# Reading a nanobody interface with Variovorax DnaJ

The starting design was a 118-residue nanobody (VHH) modelled against the molecular chaperone DnaJ from Variovorax, of which the sequence shown may be a single domain.

Target sequence: MLPRAMPALLLAILCESGAHAQQLPADAPPSQENTIGYASPEDALKALQAKPGVNIREENDWFVIDDASEKTLWSIATPRHAVYPTAVKRTLVQEKEKEKIDIRMQVLCGADKALCDDLVEQFRKVNAGLAESLNRKR

Starting nanobody: EVQLLESGGGEVQPGGSLRLSCAASGFPLDDYWTHWYRQAPGKQREWVSTITFKGRIGYAESVKGRFTISRDNAKNTLYLQMSSLRAEDTAVYYCARDENTPGLSRVWGQGTLVTVKP

Structure prediction before any mutation:
């Protein structure tokens, strides 16, 4: 018997909270409505730093995080990056019907909207090239 | 060889204005994200402003309404127009070019000093 009381989802839906790094309510439930599976890029980084078996490096104001167990590469902006705060989650998926590899991308971007839009476009171009390269090796 | 060369720094009174220039060579500016950063004495480098390859613009909250980034593609030059300058704007200002893929190398200029005298 599990009565569900989930009031914190309203705070996650307001996205403006992601632009204020200090706004993260400590009582927000981990099951947020955002696409990366965390309420904020900082929450994602903390969880990944605590997860066994992930490789983390810092490169040009990005944390680059390889979570091989989930076939997932994370790019999380450091505070010095123009797009801070931002997390980009990229997961390799293989669709049965097409028998090809694709990249599912989920982004939580708290920078100026104009920068967020161009960042997403940049990643889409990179992902398309990576997916093409992976499928040619078959 | 890819190079960035800043100029236009100097001393200015509070409330004054300066225009910084960053001459780029070895690459077209409008193919990259390009930025202004600054570093005050004893502090970490901080982001100031960005113009993307599509010409979209972002500013740090501390400079919004006072600084304007722009780009002249014919001269291959990035600019930062600074107005309403304050003592806390005193810093070495750097331009930078970012690659279009996260985690790749970034190119920096040598910096130009801006001093806002009290």
């Amino acid at each position: 018997m599990l009565p569900r009381a989930m009031p914190a989802l309203l705070l996650a839906i307001l996205c403006e909270s992601g632009a204020h790094a200090q706004q993260l309510p400590a009582d927000a439930p981990p099951s947020q409505e955002n696409t990366i599976g965390y309420a904020s890029p900082e929450d994602a980084l903390k969880a990944l730093q605590a997860k066994p078996g992930v490789n983390i490096r810092e490169e040009n104001d990005w944390f680059v995080i390889d979570d091989a167990s989930e076939k997932t590469l994370w790019s999380i902006a450091t505070p010095r990056h123009a797009v801070y705060p931002t997390a980009v989650k990229r997961t390799l998926v293989q669709e049965k019907e097409k028998e090809k590899i694709d990249i599912r991308m989920q982004v939580l971007c708290g920078a100026d909207k104009a920068l967020c839009d161009d960042l997403v476009e940049q990643f889409r171009k990179v992902n398309a090239g990576l997916a093409e390269s992976l499928n040619r090796k078959r | 060889e890819v190079q960035l060369l800043e100029s236009g720094g100097g001393e200015v009174q509070p409330g004054g204005s300066l225009r910084l220039s960053c001459a780029a060579s070895g690459f077209p500016l409008d193919d990259y994200w390009t930025h202004w950063y600054r570093q005050a004495p004893g502090k970490q480098r901080e982001w100031v402003s960005t113009i993307t390859f599509k010409g979209r613009i972002g500013y740090a909250e501390s400079v919004k309404g006072r600084f304007t980034i722009s780009r002249d593609n014919a001269k291959n030059t990035l600019y930062l127009q600074m107005s309403s300058l304050r003592a806390e704007d005193t810093a070495v200002y750097y331009c930078a070019r970012d690659e279009n893929t996260p985690g790749l190398s970034r190119v920096w200029g040598q910096g130009t000093l801006v001093t806002v005298k009290p």

Residues are numbered sequentially along each chain, not by an antibody scheme. All structures were computed, and every effect on binding was judged from a prediction model's rating of the interface rather than measured.

The nanobody sat against a target helix running from Ala114 to Val126. Trp33 of its CDR1 lay on target Val83, Leu115, Asp118 and Leu119 and hydrogen-bonded to Gln122. In CDR2, Lys54 and Arg56 formed salt bridges with target Glu121 and Asp118, respectively. In CDR3, Pro102 rested against target Trp62 and Phe123, while Arg106 paired with target Asp61. The framework also took part, with Trp47 covering target Ala82 and Leu115.

Each candidate was built on, and compared with, the current lead, meaning the best design so far.

## 1. R56E and S105H

With R56E in CDR2 and S105H in CDR3, the modelled interface deteriorated sharply. Binder Arg56 had lain against target Ala114 and paired with Asp118, whereas binder Ser105 only grazed target Asn60. The candidate could not be placed reliably, so its contacts were unknown. Repulsion between the new glutamate and target Asp118 was plausible, but neither replacement was tested alone.

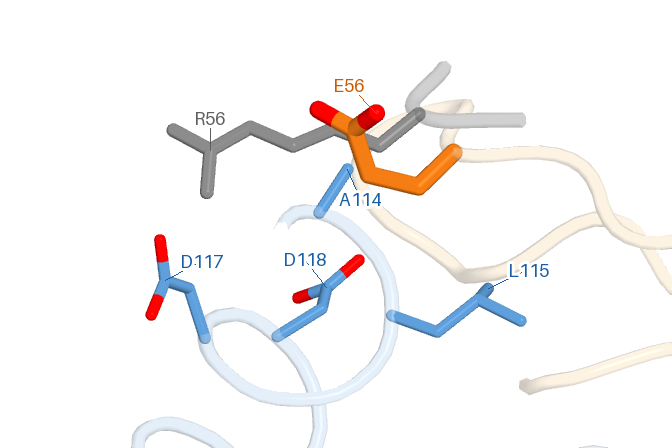
R56E is shown near target Ala114 and Asp118, with the old side chain gray, the new one orange and target residues blue. Only one of the repeated predictions is pictured each time, with dashes for its possible hydrogen bonds; the description keeps to bonds found in a majority of the models.

## 2. G103M

The CDR3 replacement G103M left the modelled interface essentially unchanged. Glycine had only brushed target Glu59, Asn60 and Trp62. Methionine leaned on target Trp62 and Phe123, and its backbone hydrogen-bonded to Asn60. There seemed to be room for a large side chain, but the added contacts brought no clear predicted benefit, and the starting design remained the current lead.

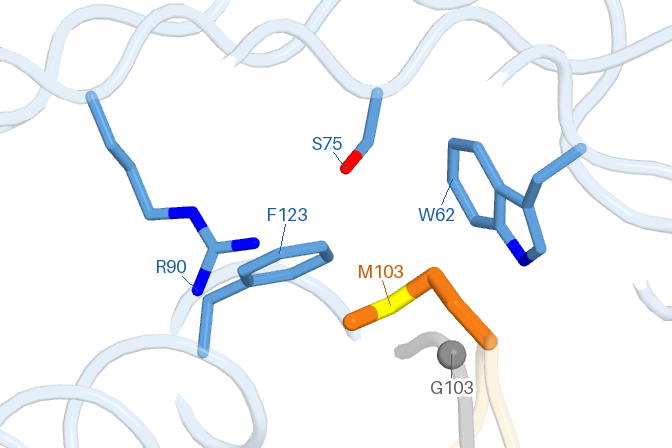
G103M is shown with target Trp62 and Phe123, the old binder overlaid on the new pose.

## 3. R56F

R56F caused a large deterioration in the modelled interface. No dependable pose emerged to compare with the arginine's contacts at target Ala114 and Asp118. Phenylalanine offers a carboxylate neither positive charge nor a side-chain hydrogen-bond donor, so a bulky nonpolar ring probably suited this CDR2 position poorly.

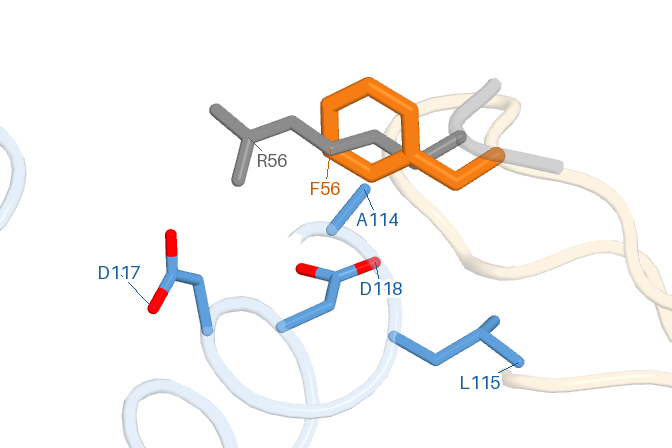
R56F is shown beside target Ala114, Leu115, Asp117 and Asp118.

## 4. G103R and S105K

When G103R and S105K entered CDR3 together, the modelled interface held about level. Binder Arg103 formed a salt bridge with target Glu59 but also approached target Arg57, so attraction and repulsion may have cancelled. Binder Lys105, like the serine before it, hardly reached target Asn60. Neither replacement was kept.

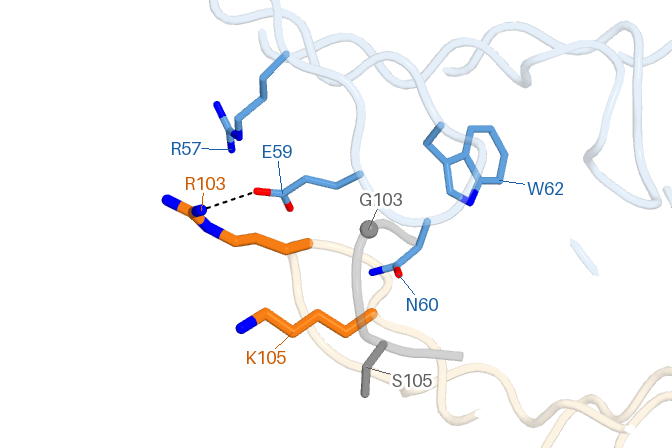
G103R and S105K are shown with target Arg57, Glu59, Asn60 and Trp62.

## 5. K54R

After K54R in CDR2, the modelled interface improved, and this candidate became the current lead. Lysine had touched target Asp118 and Glu121, forming a salt bridge with the latter. Arginine paired with Asp118 instead, while binder Arg56 lost its own bridge to that residue and binder Trp33 lost its hydrogen bond to target Gln122. The broad guanidinium group may have fitted the acidic helix face better, although the contacts alone did not explain the gain.

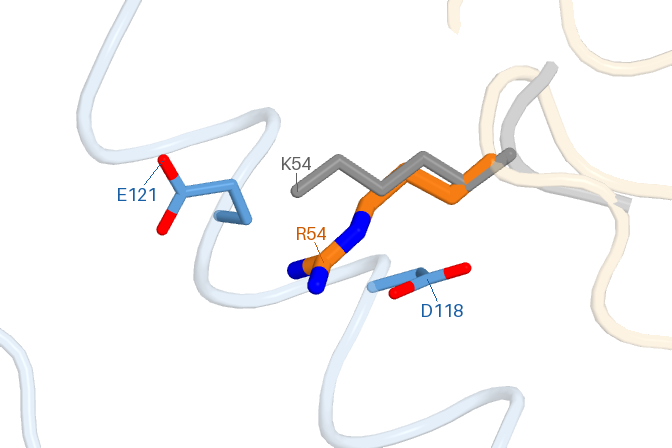
K54R is shown facing target Asp118 and Glu121.

## 6. R56N

R56N improved the modelled interface and was carried forward with K54R. In the current lead, binder Arg56 had touched target Ala114 and Asp118 without a salt bridge. Asparagine kept the Ala114 contact and hydrogen-bonded to Asp118, and binder Phe53 also settled against that aspartate. With binder Arg54 supplying the charge, a compact neutral donor probably fitted better than another arginine. The glutamate and phenylalanine tried earlier offered no such donor.

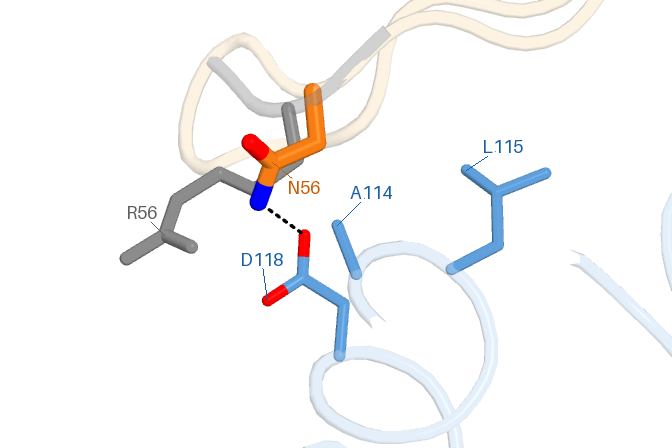
R56N is shown with target Ala114, Leu115 and Asp118.

## 7. R106F

With R106F, near the end of CDR3, the modelled interface deteriorated. Arginine had rested on target Asn60 and formed a salt bridge with Asp61, whereas phenylalanine made only glancing contact with Asn60. This polar target loop apparently offered an aromatic ring little to compensate for the lost charge pair.

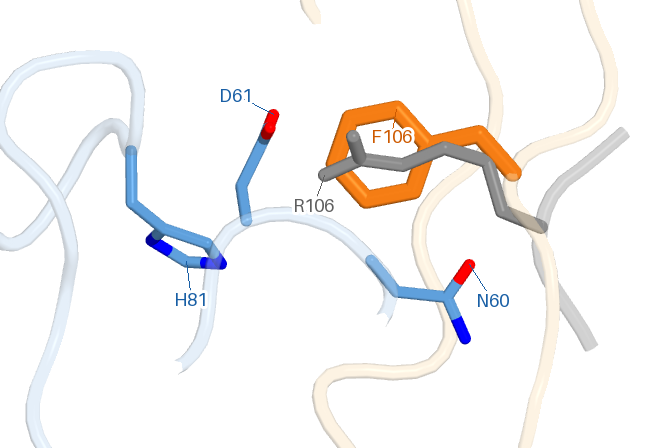
R106F is shown near target Asn60, Asp61 and His81.

## 8. F53Q

The CDR2 replacement F53Q led to a deterioration of the modelled interface. Phenylalanine had lain across target Asp118 and Glu121. Glutamine stayed on Asp118 and hydrogen-bonded to its backbone, but gave up Glu121. Even acidic residues have carbon atoms for a ring to cover, and that coverage may have been worth more than the new hydrogen bond.

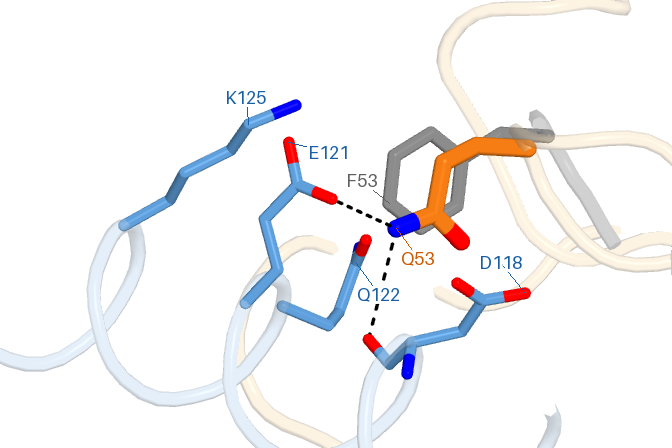
F53Q is shown alongside target Asp118, Glu121, Gln122 and Lys125.

## 9. E99K and G103Y

E99K and G103Y were combined in CDR3, and the modelled interface improved, so both entered the current lead. Binder Lys99 touched target Gln122 just as the glutamate had. Binder Gly103 had made a backbone hydrogen bond to target Glu59, whereas tyrosine lay against target Arg90 and Val126 and hydrogen-bonded to Arg90. The tyrosine changed the contacts more visibly, but this candidate could not apportion the credit.

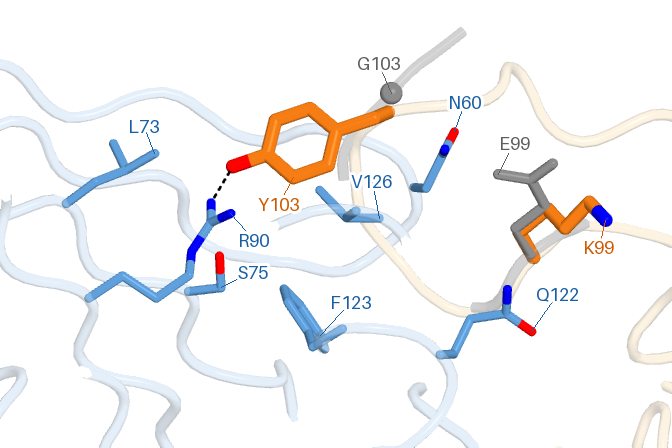
E99K and G103Y are shown with target Arg90, Gln122 and Val126.

## 10. P102A

When P102A trimmed the CDR3 proline, the modelled interface deteriorated. Proline had nestled among target Trp62, Val64 and Phe123, with a backbone hydrogen bond to Asn60. Alanine retained only Phe123. The proline ring probably filled this hydrophobic patch more completely, and its restricted backbone may also have steadied the loop.

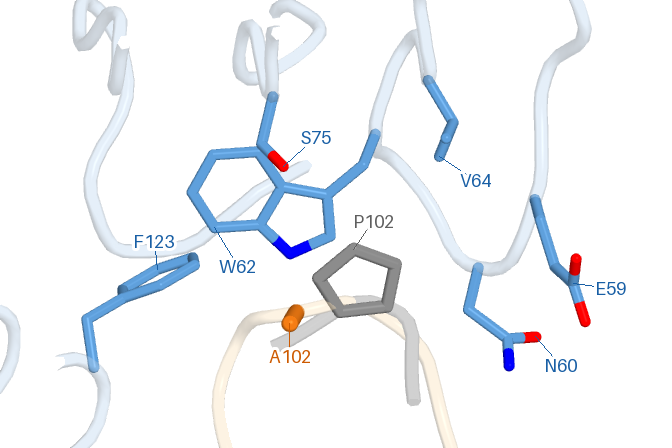
P102A is shown among target Asn60, Trp62, Val64 and Phe123.

## 11. R54L

Following R54L, the modelled interface deteriorated severely. Binder Arg54 had contacted target Asp118 and Glu121, with a salt bridge to Asp118. Leucine still touched that aspartate but could not pair with its charge, and binder Phe53 lost contact with it. Since lysine and arginine both formed salt bridges here, positive charge appeared to be the important property.

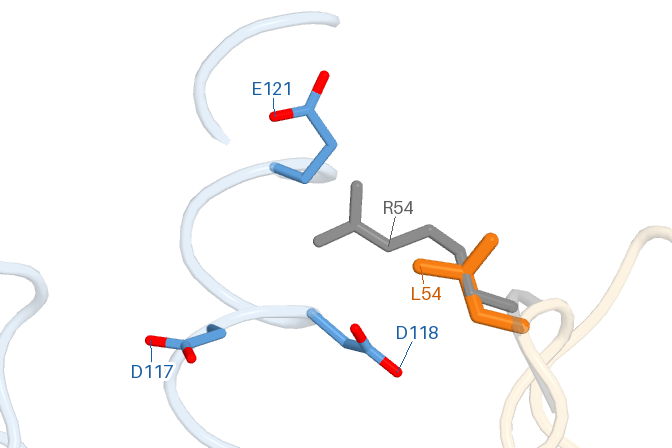
R54L is shown facing target Asp117, Asp118 and Glu121.

## 12. N56R and P102L

Pairing N56R in CDR2 with P102L in CDR3 produced a steep deterioration in the modelled interface. The restored arginine touched target Ala114 but lacked asparagine's hydrogen bond to Asp118. Leucine lay on target Phe123 and Val126, giving up proline's contacts with Asn60, Trp62 and Val64. Both replacements may have contributed, since arginine had already trailed asparagine, and removing the proline had already been costly.

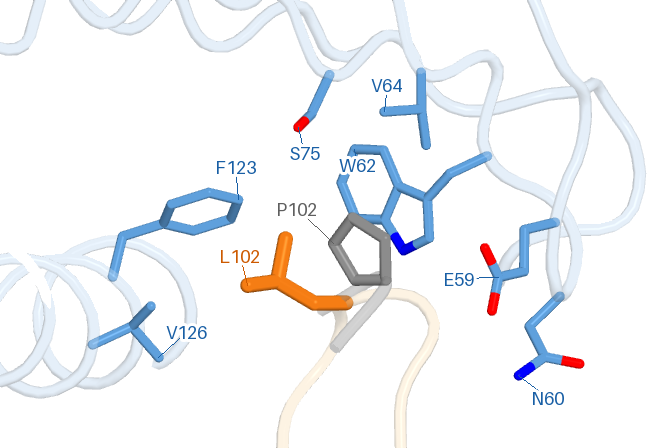
P102L is shown with target Trp62, Val64, Phe123 and Val126.

## 13. Y103V

Y103V made the modelled interface deteriorate. Valine lost tyrosine's packing and hydrogen bond with target Arg90 and scarcely reached Val126. Because binder Lys99 remained, this candidate showed that the tyrosine itself mattered to the prediction. A long aromatic side chain with a polar tip seemed to suit the site, whereas length alone, in methionine or arginine, had brought no clear gain.

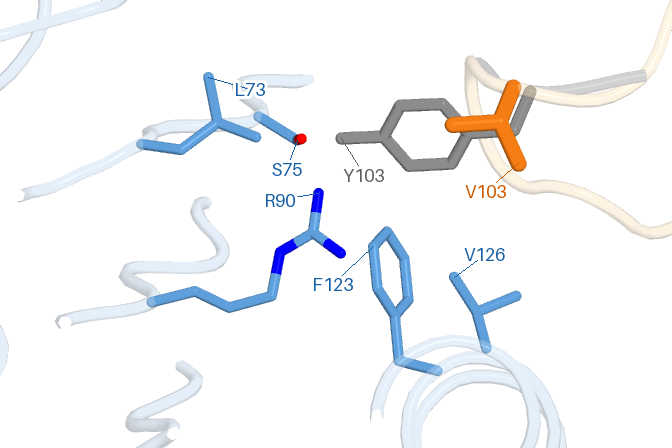
Y103V is shown near target Arg90, Phe123 and Val126.

## 14. N100H

Under the CDR3 replacement N100H, the modelled interface deteriorated. Asparagine had hydrogen-bonded to target His81 and rested on Leu119, while histidine merely skimmed target Gln122 and Val126. Binder Lys99 and Thr101 also lost their packing against target Gln122. The larger ring may not have fitted where asparagine sat, forcing the loop to rearrange.

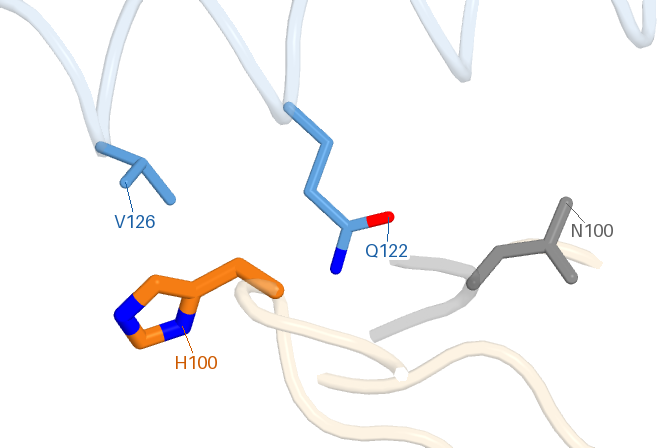
N100H is shown with target Gln122 and Val126, the old binder overlaid on the new pose.

## 15. T101S and Y103G

T101S and Y103G made CDR3 less bulky, and the modelled interface deteriorated. Serine kept threonine's contact with target Phe123 but lost Gln122 and the backbone hydrogen bond to Asn60. Glycine gave up target Arg90 and Val126, leaving a faint contact with Glu59. This agreed with the Y103V result, although the serine's share could not be separated.

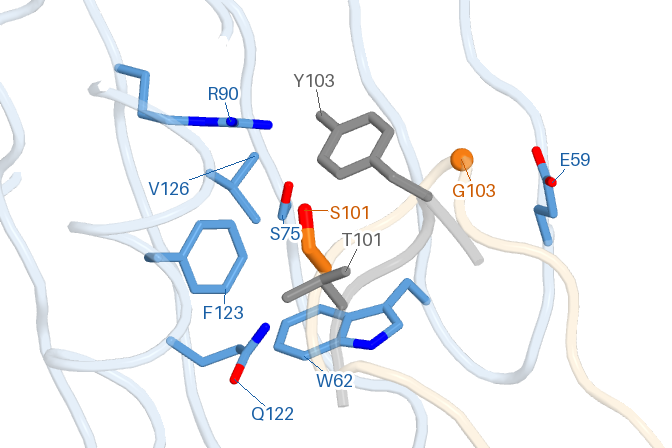
T101S and Y103G are shown with target Glu59, Arg90, Gln122, Phe123 and Val126.

## 16. N100G

With N100G, the modelled interface improved, and the replacement was kept. Asparagine had contacted target His81 and Leu119, whereas glycine hydrogen-bonded through its backbone to target Trp62 and His81. Elsewhere, binder Tyr37 gained a hydrogen bond to the backbone of target Arg80, while binder Pro102 lost its backbone bond to target Asn60. Glycine outranked asparagine, which outranked histidine, suggesting that a small, flexible residue let the main chain approach the target.

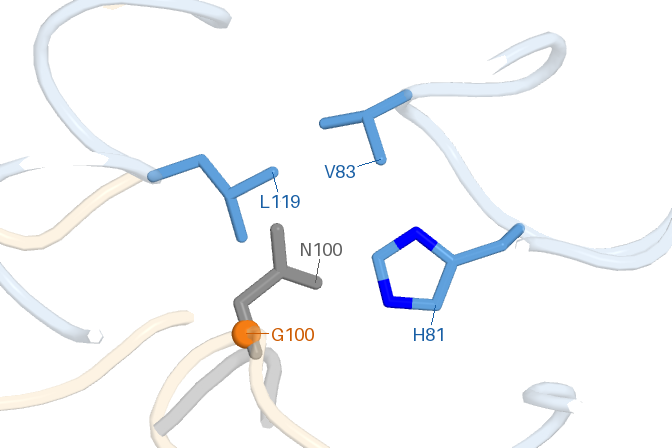
N100G is shown beside target His81, Val83 and Leu119.

## The resulting design

The best design carried K54R, R56N, E99K, N100G and G103Y. Its modelled interface was greatly improved over the start and was predicted with confidence.

Final nanobody: EVQLLESGGGEVQPGGSLRLSCAASGFPLDDYWTHWYRQAPGKQREWVSTITFRGNIGYAESVKGRFTISRDNAKNTLYLQMSSLRAEDTAVYYCARDKGTPYLSRVWGQGTLVTVKP

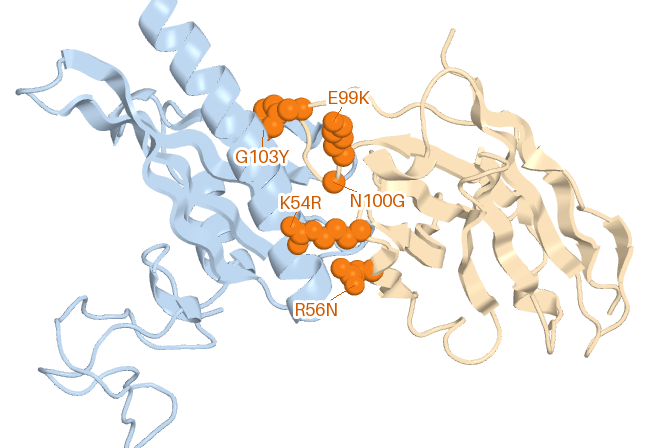
The whole final complex is shown with the target pale blue, the binder pale orange and side chains that differ from the start as orange spheres.

## What this target wants from a binder

Against the acidic helix face at target Asp118 and Glu121, the predictions favored a CDR2 with an aromatic ring at position 53, a positive charge at 54, preferably arginine, and a compact hydrogen-bond donor such as asparagine at 56. Binder Trp33 and Trp47 touched the target in both the starting and final designs, but were never varied.

In CDR3, the predictions favored glycine at 100 for backbone hydrogen bonding, proline at 102 against target Trp62, Val64 and Phe123, tyrosine at 103 against target Arg90 and Val126, and arginine at 106 beside target Asp61. Binder Lys99 and Thr101 were retained, though their individual value was not isolated.

The predictions disfavored hydrophobic replacements at binder positions 54, 56 and 106, where polar side chains met target carboxylates, and probably an acid at 56 as well. They also argued against added bulk at 100 and against removing the rings at 53, 102 and 103.